Client: What is the target?

Consultant: The epsilon chain of bacterial ATP synthase. The site is mostly a face of strands, bordered by loops and a helix.

Client: Here is the target: MRTLNLKLITPARTVLEEEAEEVVANTRDGQITILAHHAPLVSILKPGELLIRLNGKEKPLVVAGGVIEMFENTLVILADTAEHVAEIDLERAEKRARELVEKLKEKSKLDINTYTSLSYMLERDRTRIEVFKKWRK

And the starting nanobody, numbered sequentially rather than by an antibody scheme: QVQLVESGGGLVRPGGSLRLSCAASGSISYIYMSGWYRQAPGKQRELVARIGLSGPTRYADSVKGRFTISRDNAKNAVYLQMNSLKPEDTAVYYCNAIVGLYDIRDYWGQGTQVTVSS

Consultant: These structures and binding effects are computed estimates, not measurements. Mutated residues are the binder's, and those they touch are the target's. Each trial is compared with the parent, the best design so far.

Client: CDR2's Tyr59 grazes Phe71, and CDR3's Tyr102 rests on helix residues Ser117, Tyr120 and Met121. Is Y59F/Y102Q stronger, weaker or unchanged?

Consultant: Weaker, by prediction. No reliable pose emerges, and either mutation could be responsible.

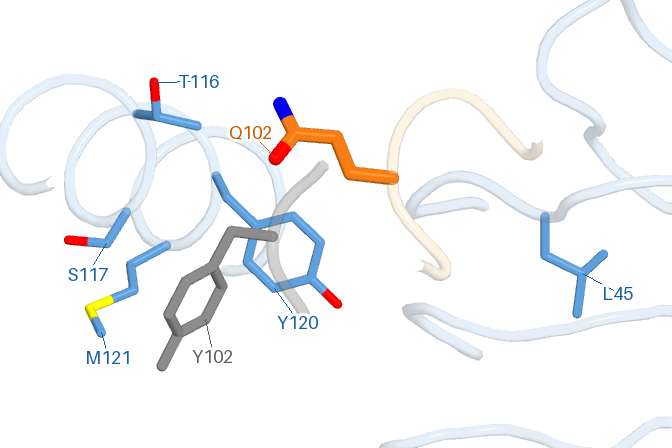
Y102Q, overlaid on the parent's pose near Ser117, Tyr120 and Met121, with the old side chain gray, the new orange and target residues blue. Throughout, dashed lines are the polar contacts of just the one model drawn; the text counts only contacts that most of the models share.

Client: CDR1's Met33 contacts Val42, Val67 and Glu69. Gly52 in CDR2 brushes Leu78; Arg105 in CDR3 brushes Arg28 and Ile44. Does M33V/G52D/R105K lose affinity?

Consultant: Yes, predicted affinity falls, and the pose is uncertain. Valine may be too short, or aspartate unwelcome near the target's Glu69.

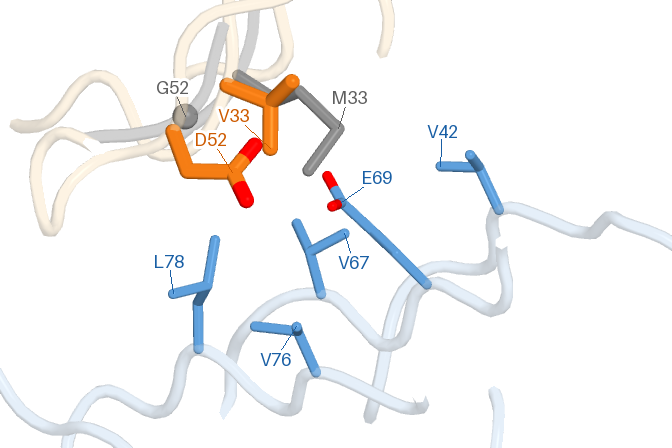
M33V and G52D beside Val42, Val67, Glu69 and Leu78.

Client: In CDR2, Gly55 skims Leu78, while Arg58 lies against Phe71 and salt-bridges Glu69. CDR3's Ile98 meets Ile44 and Val67. Which way does G55A/R58Y/I98Q shift affinity?

Consultant: Sharply downward, it is predicted, with no dependable pose. Losing a charge pair and making a hydrophobic contact polar could both hurt.

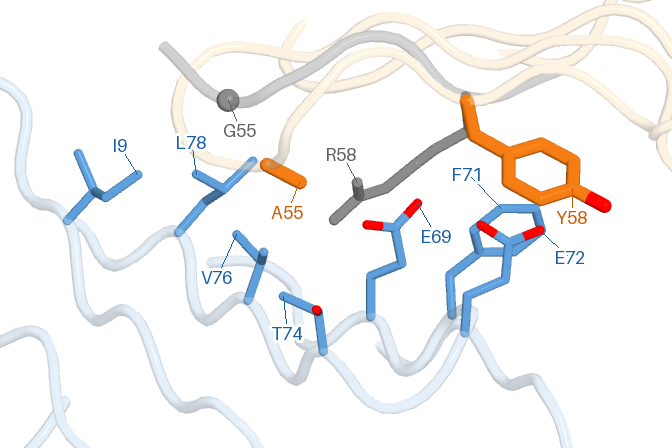
R58Y and G55A, overlaid on the parent's pose near Glu69, Phe71 and Leu78.

Client: In CDR1, Tyr30 grazes Pro11 and Tyr32 covers Gly66 and Val67. Gly55 skims Leu78. Should I worry about Y30G/Y32R/G55V?

Consultant: Yes, binding is predicted to worsen greatly. The pose is unresolved, but arginine may be a poor cover for that nonpolar patch.

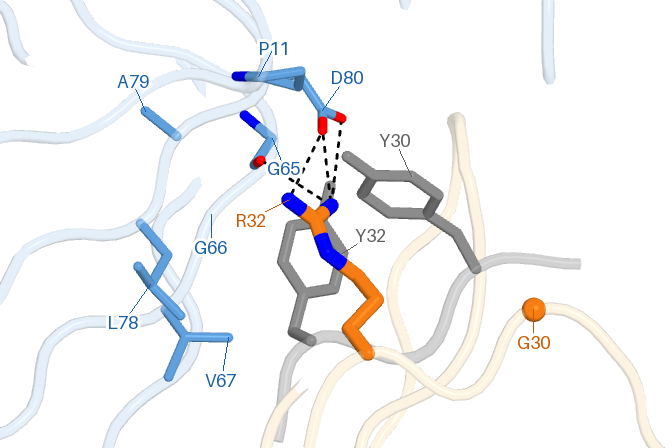
Y32R and Y30G near Pro11, Gly66 and Val67.

Client: Gly52 brushes Leu78, Ile98 meets Ile44 and Val67, and Arg105 brushes Arg28 and Ile44. True or false: G52H/I98F/R105Y costs binding.

Consultant: False; predicted binding improves greatly, and this becomes the parent. His52 hydrogen-bonds to Glu69 and lies against Val76 and Leu78. Phe98 adds Val42, which the binder's Met33 and Arg50 relinquish, while Tyr105 remains peripheral. The rings at 52 and 98 plausibly fill empty space, though no mutation is isolated.

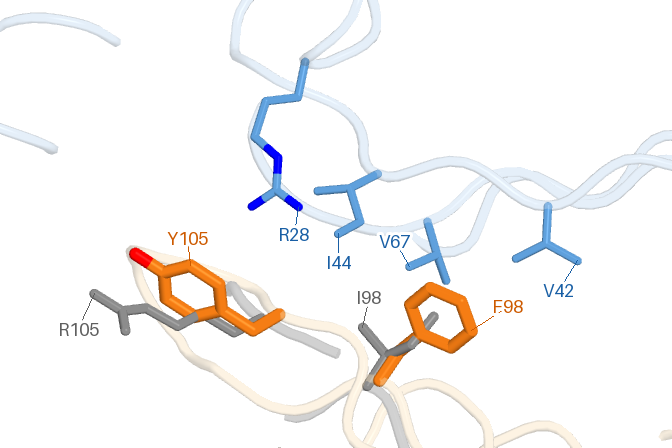
I98F and R105Y with Arg28, Val42, Ile44 and Val67.

Client: Tyr32 covers Gly66, Val67 and Leu78. CDR2's Arg50 salt-bridges Glu69, and His52 hydrogen-bonds to it. Does Y32S/R50M/H52F outperform the parent?

Consultant: No, it is predicted to fall far short, without a credible pose. Neither methionine nor phenylalanine can replace those bonds, and serine offers little surface.

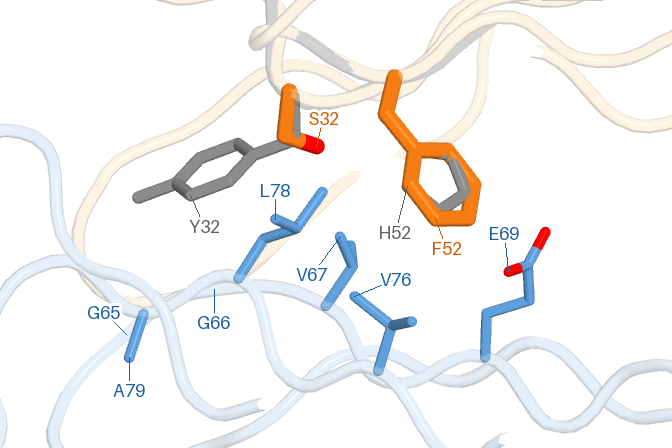
H52F and Y32S, overlaid on the parent's pose near Val67, Glu69 and Leu78.

Client: Tyr102 rests on Ser117 and Tyr120; Asp106, also in CDR3, grazes Arg28 and Ile44. Is Y102G/D106E stronger, weaker or unchanged?

Consultant: About unchanged in prediction, so the parent stays. Gly102 only skims Tyr120, and Glu106 skims Ile44. The helix contact seems dispensable here, perhaps offset by new bonds from the binder's Asp103 to Arg28 and its Tyr32 to Asp80.

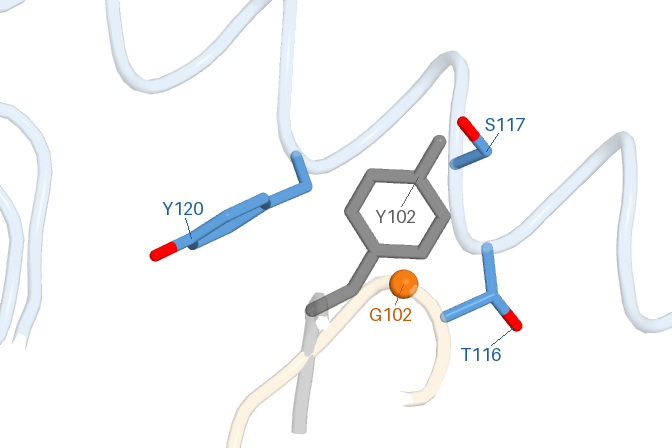
Y102G opposite Thr116, Ser117 and Tyr120.

Client: Tyr30 now leans on Pro11, and CDR2's Leu53 has no lasting contact. Does Y30R/L53M lose affinity?

Consultant: No, it gains predicted affinity and becomes the parent. Arg30 keeps Pro11 and salt-bridges Asp80, while flexible Met53 reaches Pro11 and Leu78. Either the charge pair or the added hydrophobic contact could explain it.

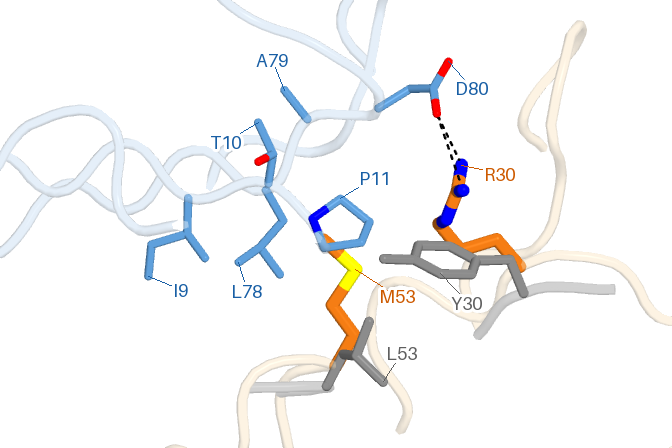
L53M and Y30R near Pro11, Leu78 and Asp80.

Client: Arg50 pairs with Glu69, CDR2's Ser54 touches Ile9, and Asp106 grazes Arg28 and Ile44. Which way does R50D/S54E/D106G move affinity?

Consultant: Steeply down, by prediction. Glu54 adds Pro11 and Gly106 loses contact, but Asp50 sits close to Glu69. Turning attraction into repulsion is the likeliest cause.

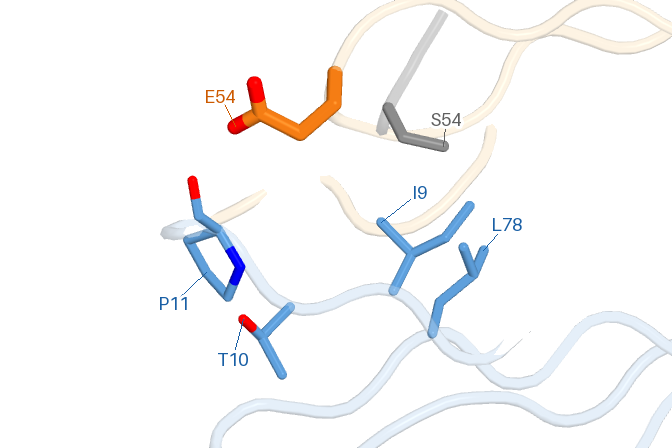
S54E beside Ile9, Thr10 and Pro11.

Client: Met33 nestles against Val42, Val67 and Leu78; CDR3's Leu101 skims Asp80 and Tyr120. Could M33L/L101E wreck binding?

Consultant: No, predicted binding barely moves, and the parent stays. Leu33 keeps the same partners, presumably because it is similarly sized and hydrophobic. Glu101 makes no lasting contact.

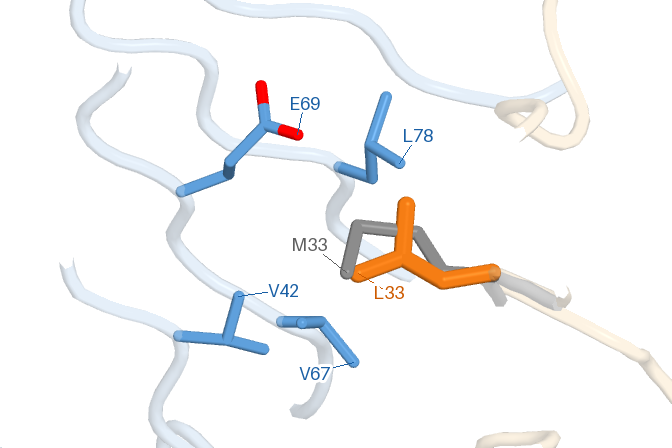
M33L among Val42, Val67 and Leu78.

Client: Arg58 meets Glu69 and Phe71; Asp106 grazes Arg28 and Ile44. True or false: R58N/D106N costs binding.

Consultant: True, predicted binding drops. Asn58 keeps Phe71 and hydrogen-bonds to Glu69, while Asn106 loses contact. A neutral hydrogen bond probably cannot match the salt bridge.

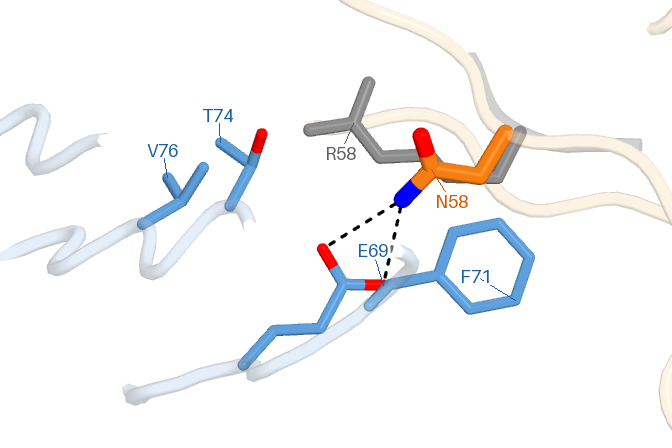
R58N with Glu69 and Phe71.

Client: Met33 sits against Val42, Val67 and Leu78, and Tyr105 brushes Arg28 and Ile44. Does M33K/Y105T beat the parent?

Consultant: No, it is predicted to bind far more weakly, with no trustworthy pose. Burying lysine's charge among hydrophobic residues could be costly.

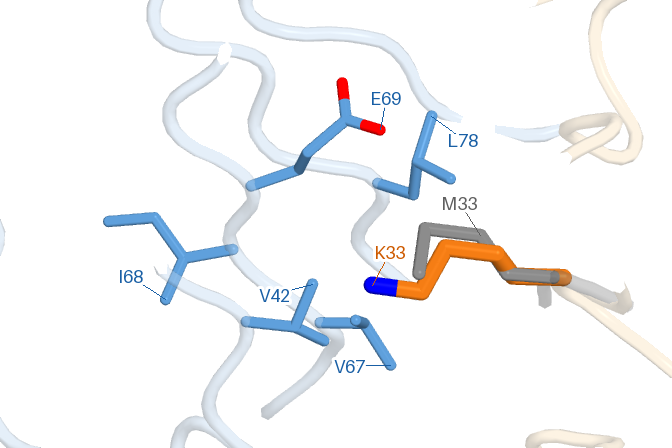
M33K, overlaid on the parent's pose near Val42, Val67 and Leu78.

Client: His52 meets Glu69, Val76 and Leu78, Ser54 touches Ile9, and Asp106 grazes Arg28 and Ile44. Is H52Y/S54T/D106N stronger, weaker or unchanged?

Consultant: Predicted to be about level, so the parent stays. Tyr52 keeps the hydrogen bond to Glu69 and the contacts with Val76 and Leu78, suggesting either polar ring serves. Thr54 keeps Ile9. Asn106 again loses contact, and its tolerance here points to R58N for the earlier drop.

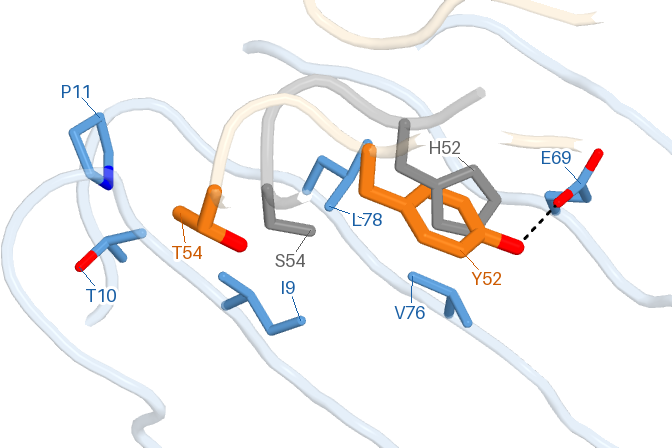
H52Y and S54T near Ile9, Glu69, Val76 and Leu78.

Client: Tyr32 spans Gly66, Val67, Leu78 and Ala79. Tyr59 grazes Phe71, and Tyr102 rests on Thr116, Ser117 and Tyr120. Does Y32R/Y59H/Y102N lose affinity?

Consultant: Yes, heavily in prediction, and no pose is convincing. Every variant replacing Tyr32 has fared badly, hinting that its flat ring matters, though other mutations always came along.

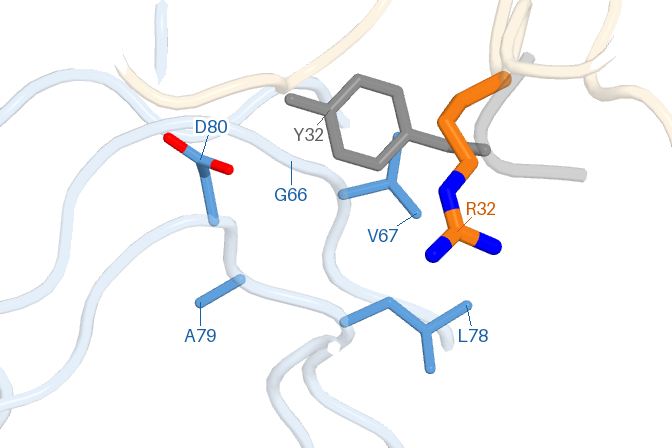
Y32R beside Gly66, Val67, Leu78 and Ala79.

Client: Again, Met33 contacts Val42, Val67 and Leu78, and Tyr105 brushes Arg28 and Ile44. Where does M33D/Y105I send affinity?

Consultant: Far down, it is predicted, leaving the pose uncertain. Either charge at 33 seems unsuited to that hydrophobic patch, but both variants also remove Tyr105, which may matter more than its contacts suggest.

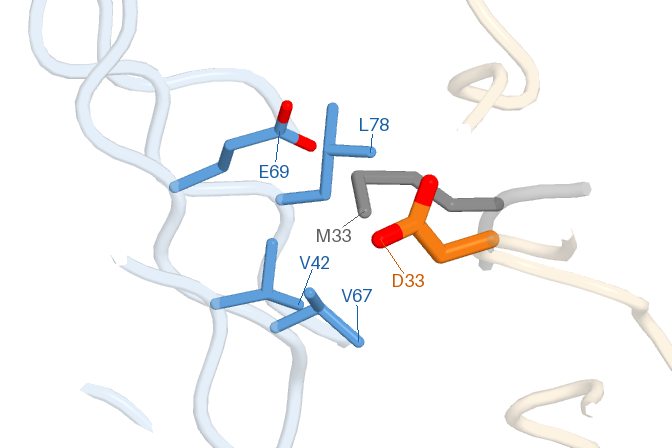
M33D near Val42, Val67, Glu69 and Leu78.

Client: Arg58 meets Glu69 and Phe71, Phe98 covers Val42, Ile44 and Val67, and Tyr102 rests on the helix. Should R58I/F98L/Y102T worry me?

Consultant: Yes, expect much weaker binding. Ile58 keeps only Phe71, Leu98 only Val67, and Thr102 only Tyr120. Since glycine was tolerated at 102, the lost salt bridge and reduced bulk at 98 are likelier causes.

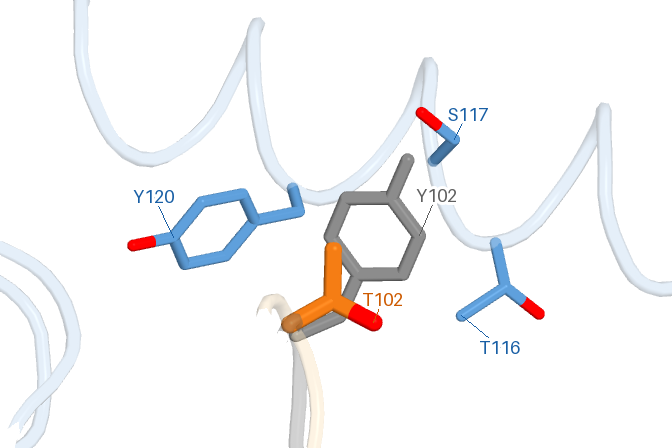
Y102T opposite Thr116, Ser117 and Tyr120.

Client: Arg58 and Phe98 have those same partners in the parent. True or false: R58M/F98V costs binding.

Consultant: True, the predicted loss is large. Met58 retains Phe71 but cannot pair with Glu69, and Val98 reaches only Val67. With Tyr102 intact, these mutations suffice for the loss, though their shares are unknown.

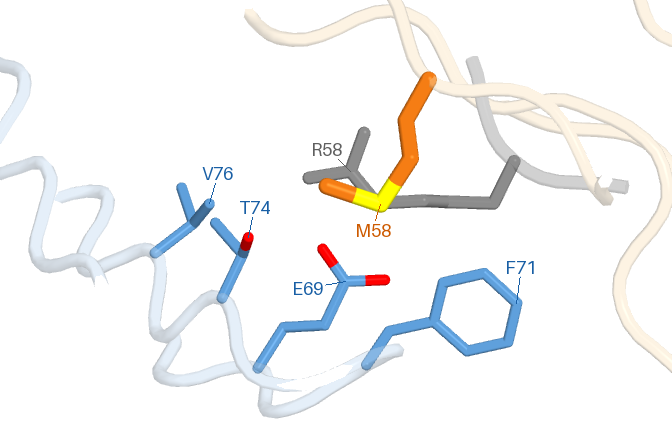
R58M with Glu69 and Phe71.

Client: Which design comes out best?

Consultant: The one carrying Y30R/G52H/L53M/I98F/R105Y, predicted to bind far better than the start, with a confidently modelled interface: QVQLVESGGGLVRPGGSLRLSCAASGSISRIYMSGWYRQAPGKQRELVARIHMSGPTRYADSVKGRFTISRDNAKNAVYLQMNSLKPEDTAVYYCNAFVGLYDIYDYWGQGTQVTVSS

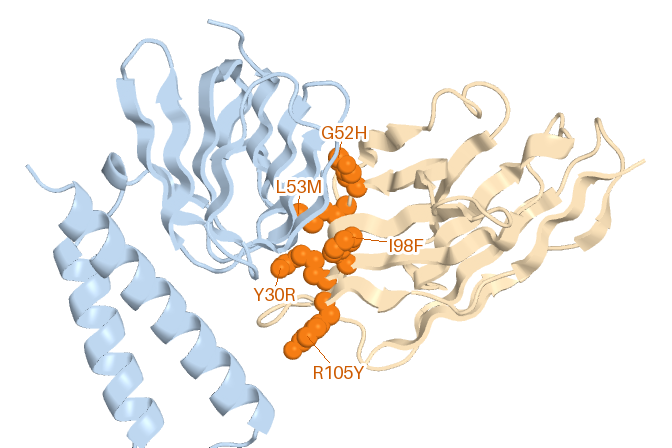
The final complex, target pale blue and binder pale orange, with side chains that differ from the start as orange spheres.

Client: So what does this target want?

Consultant: The predictions favor hydrophobic cover for its Val42, Ile44, Val67 and Leu78: on the binder, tyrosine at 32, methionine or leucine at 33, methionine at 53 and phenylalanine at 98. They also favor partners for its acids: arginines at 50 and 58 and histidine or tyrosine at 52 for Glu69, and arginine at 30 for Asp80. Binder positions 101, 102 and 106 look more forgiving.

Mutations came in groups, so individual roles are inferred, but the predictions argue against charge at 33, smaller side chains at 98, replacing Tyr32, and removing or reversing the positive charges around the target's Glu69.